Changing an antibody Fv against a phage tail protein

The target is a phage tail protein from Pseudomonadota.

Target sequence: MQVTGRVFITVKGQRLRSKEGAKLRNFGEVERTGVEADTGVAGYKEATRIPEIECTLIHASDTSLSDLLNIKSENISFDTDTGRSYVLRGAWCTGAFELASGELNVKFQGMKCEEA

Starting heavy and light variable domains, each numbered sequentially: VH: DVQLQESGPSLVKPSQTLSLTCSVTGDSLGLGIHSWIRKFPGNRLEYMGYVNFNGDTGYNPSLKSRISITRDTSKNQYYLDLNSVTTEDTATYYCANDDIEYWGQGTLVTVSA VL: DIVLTQSPATLSVTPGNSVSLSCRASQSVTKFSHWYQQKSHESPRLLIKYMKTLGSGIPSRFRGRGRGTRFRLSINSVETEDFGMYFCQQDYGSVYTFGGGTKLEIK

The predicted pose of the binder on its target:
Amino acid sequence: MQVTGRVFITVKGQRLRSKEGAKLRNFGEVERTGVEADTGVAGYKEATRIPEIECTLIHASDTSLSDLLNIKSENISFDTDTGRSYVLRGAWCTGAFELASGELNVKFQGMKCEEA
Amino acid sequence: DVQLQESGPSLVKPSQTLSLTCSVTGDSLGLGIHSWIRKFPGNRLEYMGYVNFNGDTGYNPSLKSRISITRDTSKNQYYLDLNSVTTEDTATYYCANDDIEYWGQGTLVTVSA
Amino acid sequence: DIVLTQSPATLSVTPGNSVSLSCRASQSVTKFSHWYQQKSHESPRLLIKYMKTLGSGIPSRFRGRGRGTRFRLSINSVETEDFGMYFCQQDYGSVYTFGGGTKLEIK
């Protein structure tokens, strides 16, 4: 999945104060890996992968680490500045940690990712 | 494909607990999110809450002290309990799956003395 | 809570004509608006998800469009099986809400 420049991430109708560089991984929920044979490339094998959003949030006084960690089944939008929208359905926070004063690294995973 | 069916009493007395069962076929409870929605007389729909694949719940704040949604994965069932009902809880109750995509047939529950 | 207001409350139409139903949200829901149909004695049926995307098995005479706070459901060449109730719904906010419904009836 390619990552565009500016991305807007929304949870429960609230836009998160995210920095540039947010990533959407494993759109389509599969990964295909090439398989080699003695005579050349034989094809590919397929594995299920969990769709994921990773971002860095600007930690304001109204942002709670516990609120983020309590996200257990929400629809999270990933909206690009090119007008594309993606929805991570049934999403949960897999972890959040402080990178530096005022910044949080956050990951969300979900049941399915759809383009809206 | 998934099919959902509500079951339970059609008449409940005020102050009692309304208890309903949703039975699911063609899918498992571990595959998605299961919701309860009700339709009042006059066609007003209200989202009540959900239970997810891990058993976590989220409830409409208007109901949060009275509602419980649970599941039994061995039976492919999930349950609604609504405590301390009044006549204003009279409605058709639906269960739904996968972000309100698949709905049960609905069951009318009347709350009266 | 995000309030969804549907208009008109009742819409009378002769089969074969086209109609448009409106839904207005009290605040932007971005693309998180959906449309449901409910015929007499049936369960609601998903028609449109994410503003524009047809639900599974939904005929192409149904079309959704909109922006942020204003959404429309259009039905080209209404058929007799289309009469019933239509609800918009949002799952953007922390509490999911439905519109009050539009009844589509034969003129």
């Amino acid at each position: 999945m390619q990552v565009t420049g500016r991305v807007f991430i929304t949870v429960k109708g609230q836009r998160l104060r995210s920095k540039e560089g947010a990533k959407l991984r494993n759109f389509g929920e599969v990964e295909r890996t090439g398989v080699e044979a003695d005579t050349g490339v034989a094809g590919y094998k397929e594995a299920t992968r969990i769709p994921e959003i990773e971002c860095t949030l600007i930690h304001a006084s109204d942002t709670s680490l516990s609120d983020l960690l309590n996200i257990k089944s929400e629809n999270i939008s990933f909206d690009t500045d090119t007008g594309r929208s993606y929805v991570l359905r049934g999403a949960w926070c897999t972890g959040a940690f402080e990178l530096a004063s005022g910044e949080l690294n956050v990951k969300f995973q979900g049941m399915k990712c759809e383009e809206a | 494909d998934v099919q959902l069916q509500e079951s339970g009493p059609s008449l409940v007395k005020p102050s009692q607990t309304l208890s309903l069962t949703c039975s699911v076929t063609g899918d498992s409870l571990g595959l998605g999110i299961h919701s309860w929605i009700r339709k009042f007389p006059g066609n007003r729909l209200e989202y009540m809450g959900y239970v997810n694949f891990n058993g976590d719940t989220g409830y409409n704040p208007s109901l949060k002290s009275r509602i419980s949604i649970t599941r039994d994965t061995s039976k492919n069932q999930y349950y609604l309990d609504l405590n301390s009902v009044t006549t204003e809880d009279t409605a058709t109750y639906y269960c739904a799956n996968d972000d309100i995509e698949y709905w049960g047939q609905g069951t009318l529950v009347t709350v009266s003395a | 809570d995000i309030v969804l207001t549907q208009s008109p409350a009742t819409l009378s139409v002769t089969p074969g004509n086209s109609v448009s139903l409106s839904c207005r949200a009290s605040q932007s829901v971005t693309k998180f608006s959906h449309w449901y149909q409910q015929k007499s004695h049936e369960s609601p049926r998903l028609l449109i998800k994410y503003m524009k995307t047809l639900g599974s098995g939904i005929p192409s005479r149904f079309r959704g469009r909109g922006r942020g706070t204003r959404f429309r459901l259009s039905i080209n060449s209404v058929e007799t099986e289309d009469f019933g109730m239509y609800f918009c719904q949002q799952d953007y906010g922390s509490v999911y809400t439905f519109g009050g419904g539009t009844k589509l009836e034969i003129k």

Every structure here, and every gain, loss or tie in binding, is a computed estimate rather than a measurement.

The starting design is the first template, and step 1 makes the change heavy F53H in CDR-H2, where Phe53 rests against target Trp92 and Met111. Predicted binding is essentially unchanged, so the template stays. His53 only grazes Met111, which suggests that the phenylalanine's hydrophobic contact contributes little.

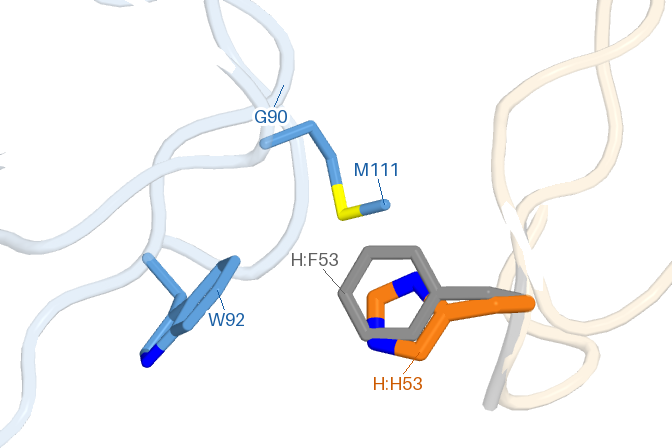
Heavy F53H near target Gly90, Trp92 and Met111, with the old side chain gray, the new one orange and target residues blue. In every panel, a dashed line is a polar contact in that particular model; a bond that most other predictions lack is treated as absent in the text.

Step 2 is heavy D99A in CDR-H3. Asp99 lies against target Arg89 and forms a salt bridge with it. The calculation finds the change about neutral, and Asp99 remains. Alanine hardly reaches Arg89 and cannot pair with its charge. The bridge may only just repay the cost of taking water away from the charged groups.

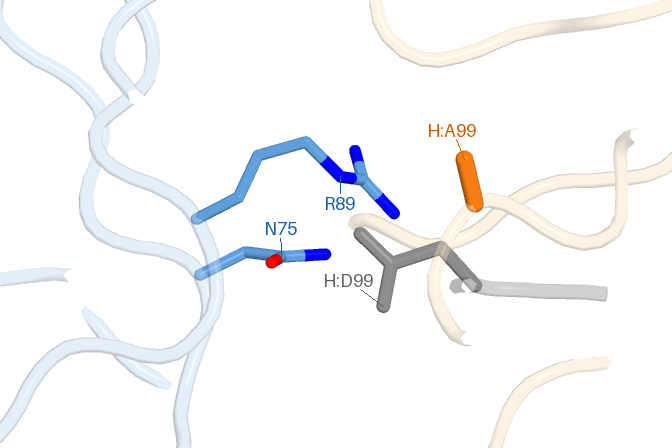
Heavy D99A with target Asn75 and Arg89.

Step 3, light G93K, replaces a CDR-L3 glycine that brushes target Lys12 and Gly13. The change is computed to be favorable and enters the template. Lys93 itself only skims Lys12. Elsewhere, heavy Asp56 gains a salt bridge to target Lys72, while light Tyr92 loses a backbone hydrogen bond to target Gly13. The lysine's own contacts do not explain the gain; replacing a flexible glycine may alter how the loop sits.

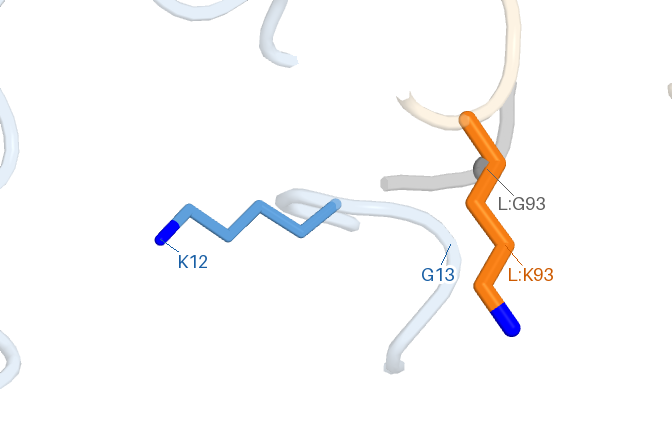
Light G93K with target Lys12 and Gly13.

Step 4 tries light Y50L in CDR-L2. In the template, Tyr50 packs against target Val87, Glu114 and Ala116 and hydrogen bonds to Arg89 and Glu114. Predicted binding is much weaker, and the change is dropped. The variant cannot be placed reliably on the target. Leucine is hydrophobic but lacks the flat ring and hydroxyl, so nonpolar bulk alone seems insufficient.

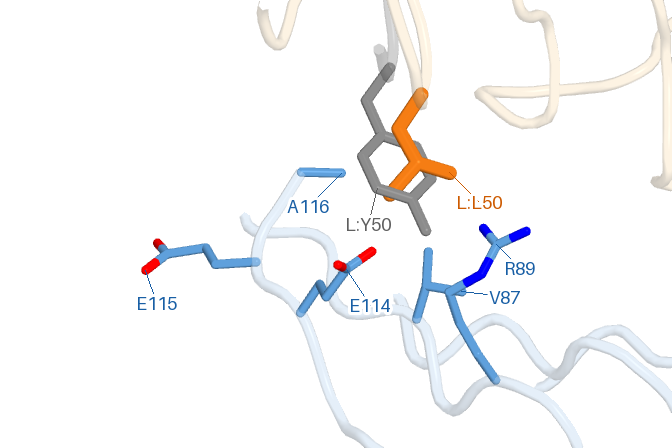
Light Y50L with target Val87, Arg89, Glu114 and Ala116.

In step 5, light Y50D puts a carboxylate in place of the same tyrosine, beside target Val87, Arg89 and Glu114. This is strongly disfavored by the calculation, and Tyr50 stays. No dependable binding geometry emerges. Aspartate could in principle pair with Arg89, but it is short, offers little packing surface and might be repelled by Glu114.

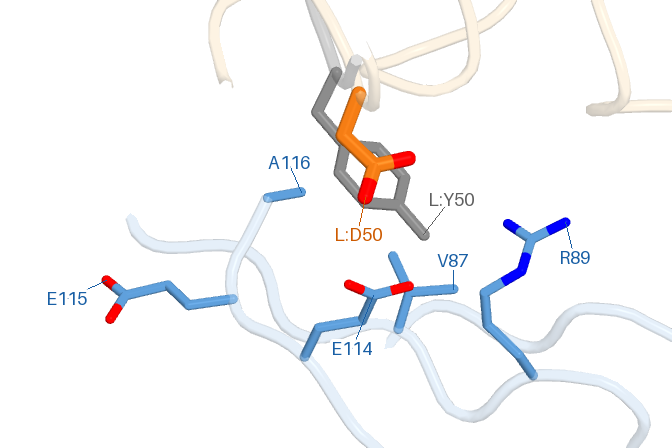
Light Y50D, laid onto the template's pose, with target Val87, Arg89, Glu114 and Ala116.

Step 6, light Y50G, removes that side chain altogether, along with its packing and hydrogen bonds. The variant underperforms badly in silico and is set aside. Its position on the target is again uncertain. Since glycine adds neither bulk nor charge, the common problem is probably the loss of what tyrosine supplies.

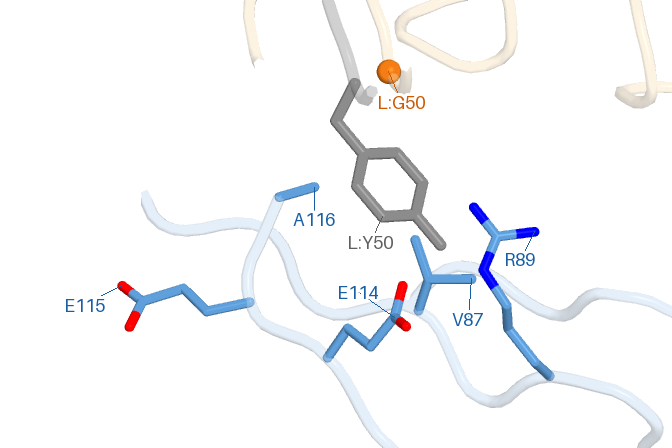
Light Y50G with target Val87, Arg89, Glu114 and Ala116.

Step 7 moves to CDR-L1 with light F32L. Phe32 sits on target Ser77 and Val87. Predicted binding is improved, and Leu32 joins the template. Leucine keeps the Val87 contact and gives up Ser77. Light Lys93 now packs against target Gly13, although light Lys49 comes near the like charge of target Arg89. A smaller aliphatic group may fit more comfortably against the valine and let neighboring loops settle.

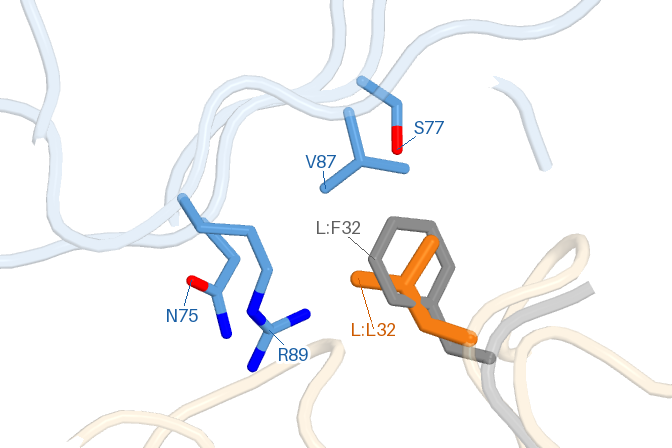
Light F32L with target Asn75, Ser77, Val87 and Arg89.

Step 8 is heavy I33N in CDR-H1, where Ile33 makes only glancing contact with target Ser73, Gly90 and Met111. The calculation favors the change, which is carried forward. Asn33 forms a hydrogen bond with Ser73. The likely benefit is that a poorly packed hydrophobic group gives way to a similarly sized amide that can partner the serine's hydroxyl.

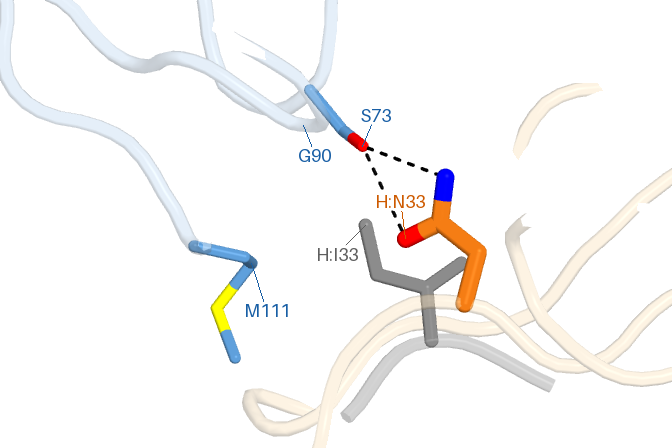
Heavy I33N with target Ser73, Gly90 and Met111.

Step 9 tests light Y50S on this template, where Tyr50 still spans target Val87, Arg89, Glu114 and Ala116. Predicted binding is sharply reduced, so the tyrosine is retained. The modelled complex has no trustworthy arrangement. Serine keeps a hydroxyl but holds it close to the backbone. Taken with leucine, aspartate and glycine, this suggests that the site needs the ring's surface and reach, perhaps together with its polar tip.

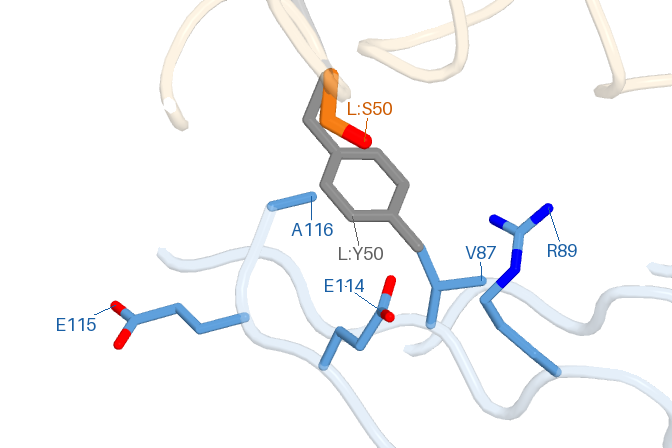
Light Y50S with target Val87, Arg89, Glu114 and Ala116.

Step 10 makes light S94R in CDR-L3. Ser94 touched target Lys12 in the starting design but has no consistent partner in the template. The variant outperforms the template in silico and replaces it. Arg94 hydrogen bonds to both the backbone and side chain of target Ser73, which its length and multiple donors probably make possible. Heavy Glu101 also gains a salt bridge to target Lys112, and the bridge from heavy Asp56 to target Lys72, which comes and goes between models, reappears.

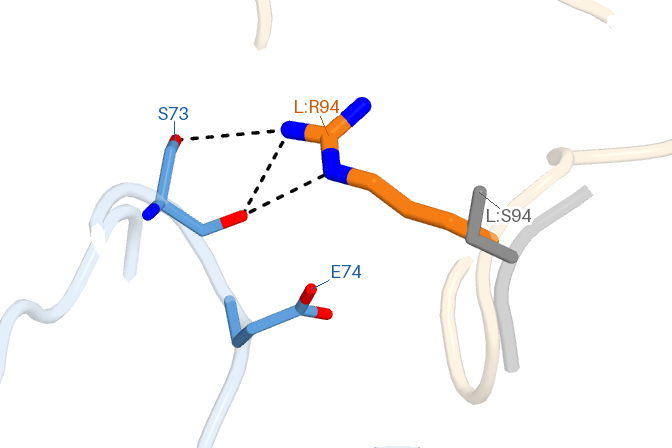
Light S94R with target Ser73 and Glu74.

Step 11, heavy L29V, shortens a CDR-H1 residue that has no lasting contact with the target. Predicted binding is weaker, and Leu29 is kept. Val29 also stays clear of the target, yet heavy Asp56 loses hold of target Lys72 and heavy Glu101 loses its bridge to target Lys112. The effect appears indirect: leucine may support the shape of the heavy-chain loops from behind.

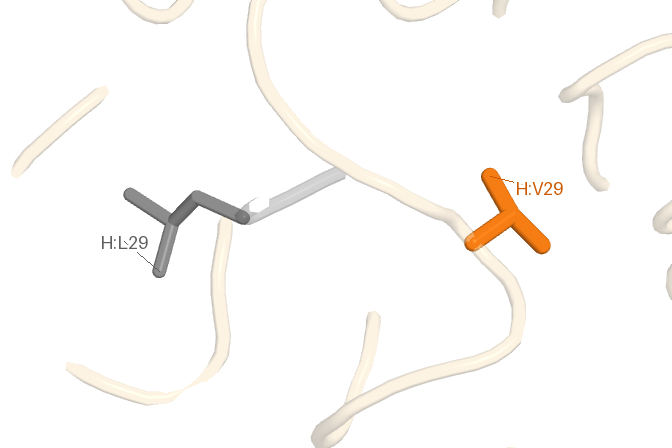
Heavy L29V, with the old binder laid onto the new pose and no target residue close enough to draw.

Step 12 is light Y92V in CDR-L3. Tyr92 lies over target Thr10 and Gly13 and hydrogen bonds to the Gly13 backbone. The change is computed to be unfavorable and is not adopted. Val92 only brushes target Lys12, Gly13 and Asn75. Light Arg94 loses its bond to the target Ser73 backbone, the heavy Glu101 salt bridge disappears, and heavy Asp99 approaches the like-charged target Glu114. Valine seems too short to cover this patch, letting the interface shift.

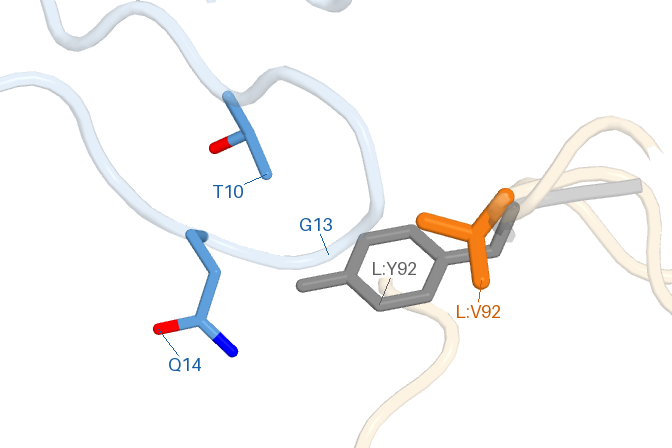
Light Y92V with target Thr10, Gly13 and Gln14.

Step 13, light Y92H, offers target Thr10 and Gly13 a different ring in place of the same tyrosine. The calculation disfavors it heavily, leaving the template as it is. No convincing docked structure results, so contacts cannot say why histidine fares worse than valine. Both are smaller than tyrosine, and aromatic character alone appears not to be enough.

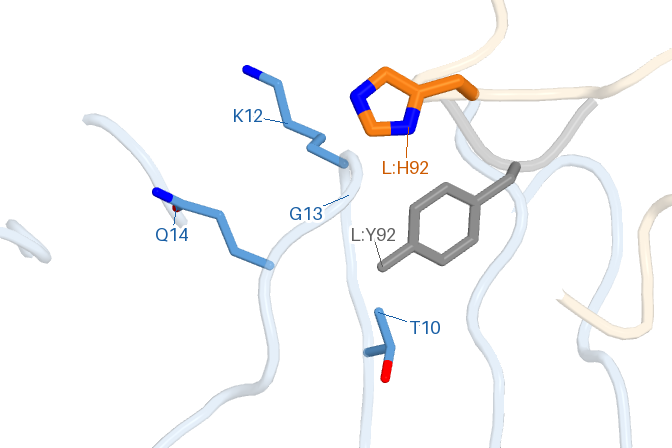
Light Y92H, laid onto the template's pose, with target Thr10, Lys12, Gly13 and Gln14.

In step 14, light Y96L replaces a CDR-L3 tyrosine that hydrogen bonds to target Asn75. Predicted binding is far weaker, and Tyr96 stays. Leu96 finds no stable contact with the target. Light Arg94 trades a hydrogen bond to target Ser73 for a salt bridge with Glu74, heavy Glu101 loses target Lys112, and heavy Asp99 nears target Glu114. The tyrosine probably both reaches Asn75 and helps position the surrounding residues.

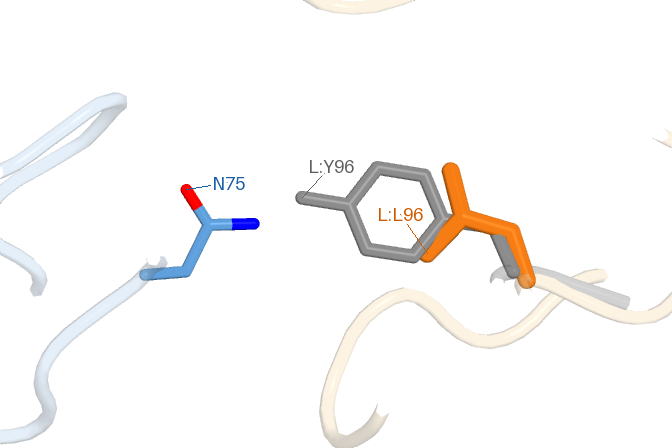
Light Y96L with target Asn75.

Step 15 is heavy N52T in CDR-H2. Asn52 initially hydrogen bonded to the backbone of target Lys72, but in the template it only grazes that residue. The two designs are about level in silico, and Asn52 remains. Thr52 lightly touches Lys72 and Ser73. Swapping one small polar group for another seems to matter little where neither is closely engaged.

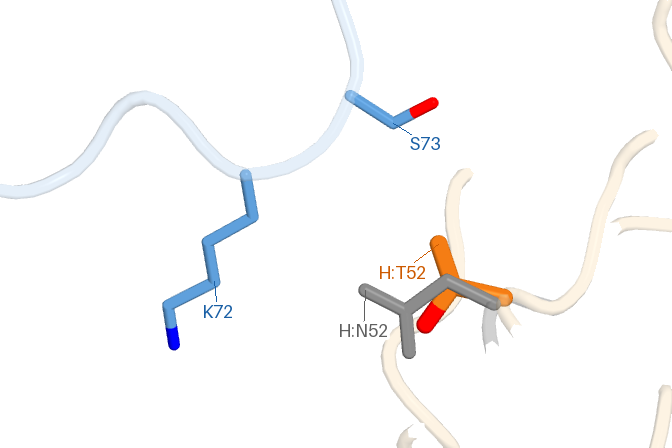
Heavy N52T with target Lys72 and Ser73.

Step 16, heavy N33S, shortens the asparagine that hydrogen bonds to target Ser73. The variant underperforms in silico and is discarded. Ser33 makes no persistent contact, heavy Tyr50 leaves target Ser73, and heavy Asp56 leaves target Lys72. Heavy Asp99 drifts toward target Glu114, and a new hydrogen bond from light Thr30 to target Ser77 does not compensate. Taken with the original isoleucine, this suggests a need for both polarity and sufficient length.

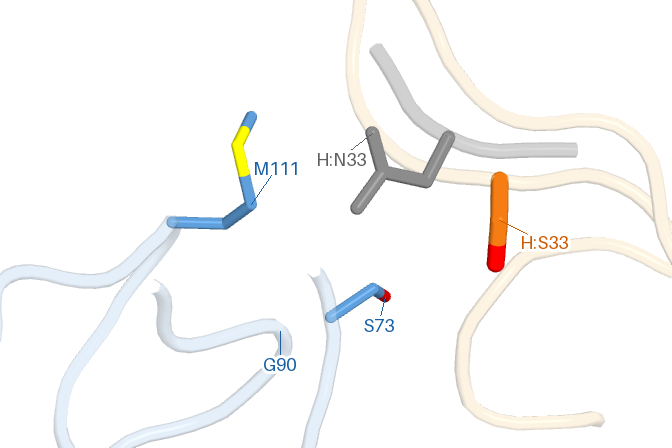
Heavy N33S with target Ser73, Gly90 and Met111.

Step 17 makes light D91N in CDR-L3. Asp91 forms a salt bridge with target Arg89, and its backbone hydrogen bonds to target Asn75. Predicted binding is reduced, so Asp91 is retained. Asn91 keeps the backbone bond but loses the bridge. Heavy Glu101 also parts from target Lys112, while light Lys49 moves away from that lysine's like charge. Because the two side chains are nearly the same shape, the negative charge is probably what matters.

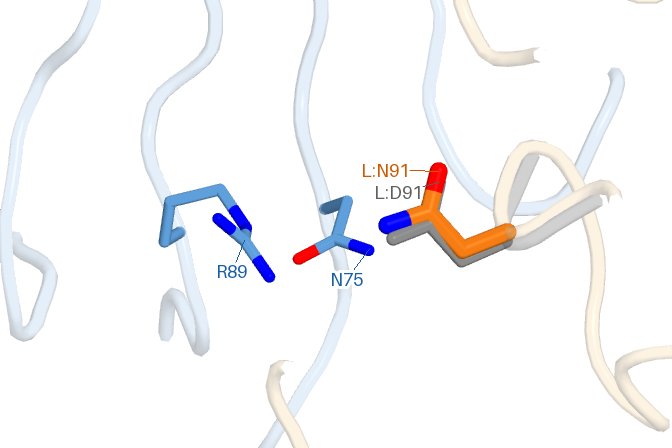
Light D91N with target Asn75 and Arg89.

The best design overall is the template from step 10, carrying heavy I33N and light F32L, G93K and S94R. Its predicted binding is much stronger than that of the starting design, and its interface is modelled with confidence.

Final sequences: VH: DVQLQESGPSLVKPSQTLSLTCSVTGDSLGLGNHSWIRKFPGNRLEYMGYVNFNGDTGYNPSLKSRISITRDTSKNQYYLDLNSVTTEDTATYYCANDDIEYWGQGTLVTVSA VL: DIVLTQSPATLSVTPGNSVSLSCRASQSVTKLSHWYQQKSHESPRLLIKYMKTLGSGIPSRFRGRGRGTRFRLSINSVETEDFGMYFCQQDYKRVYTFGGGTKLEIK

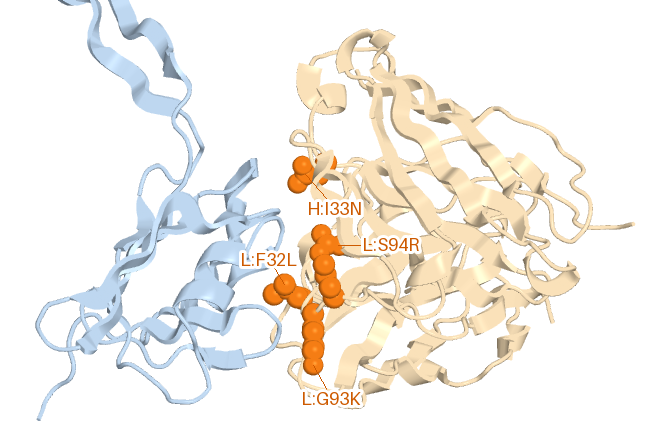
The whole final complex, with the target pale blue, the binder pale orange and side chains that differ from the start as orange spheres.

Against this target, the predictions favor an interface anchored by light-chain tyrosines: Tyr50 across target Val87, Arg89, Glu114 and Ala116, Tyr92 over target Thr10 and Gly13, and Tyr96 reaching target Asn75. They also favor a negative charge at light 91 for target Arg89, leucine over phenylalanine at light 32 against target Val87, and lysine over glycine at light 93. Target Ser73 appears best served by hydrogen-bonding side chains long enough to reach it, as heavy Asn33 and light Arg94 are.

The calculations argue against smaller replacements for those tyrosines, neutralizing light Asp91, and shortening heavy Asn33 or Leu29, even though the leucine does not steadily touch the target. Heavy 52, 53 and 99 tolerate the single substitution tried at each, so a salt bridge or packing contact in a model does not by itself mark a position as essential to predicted binding.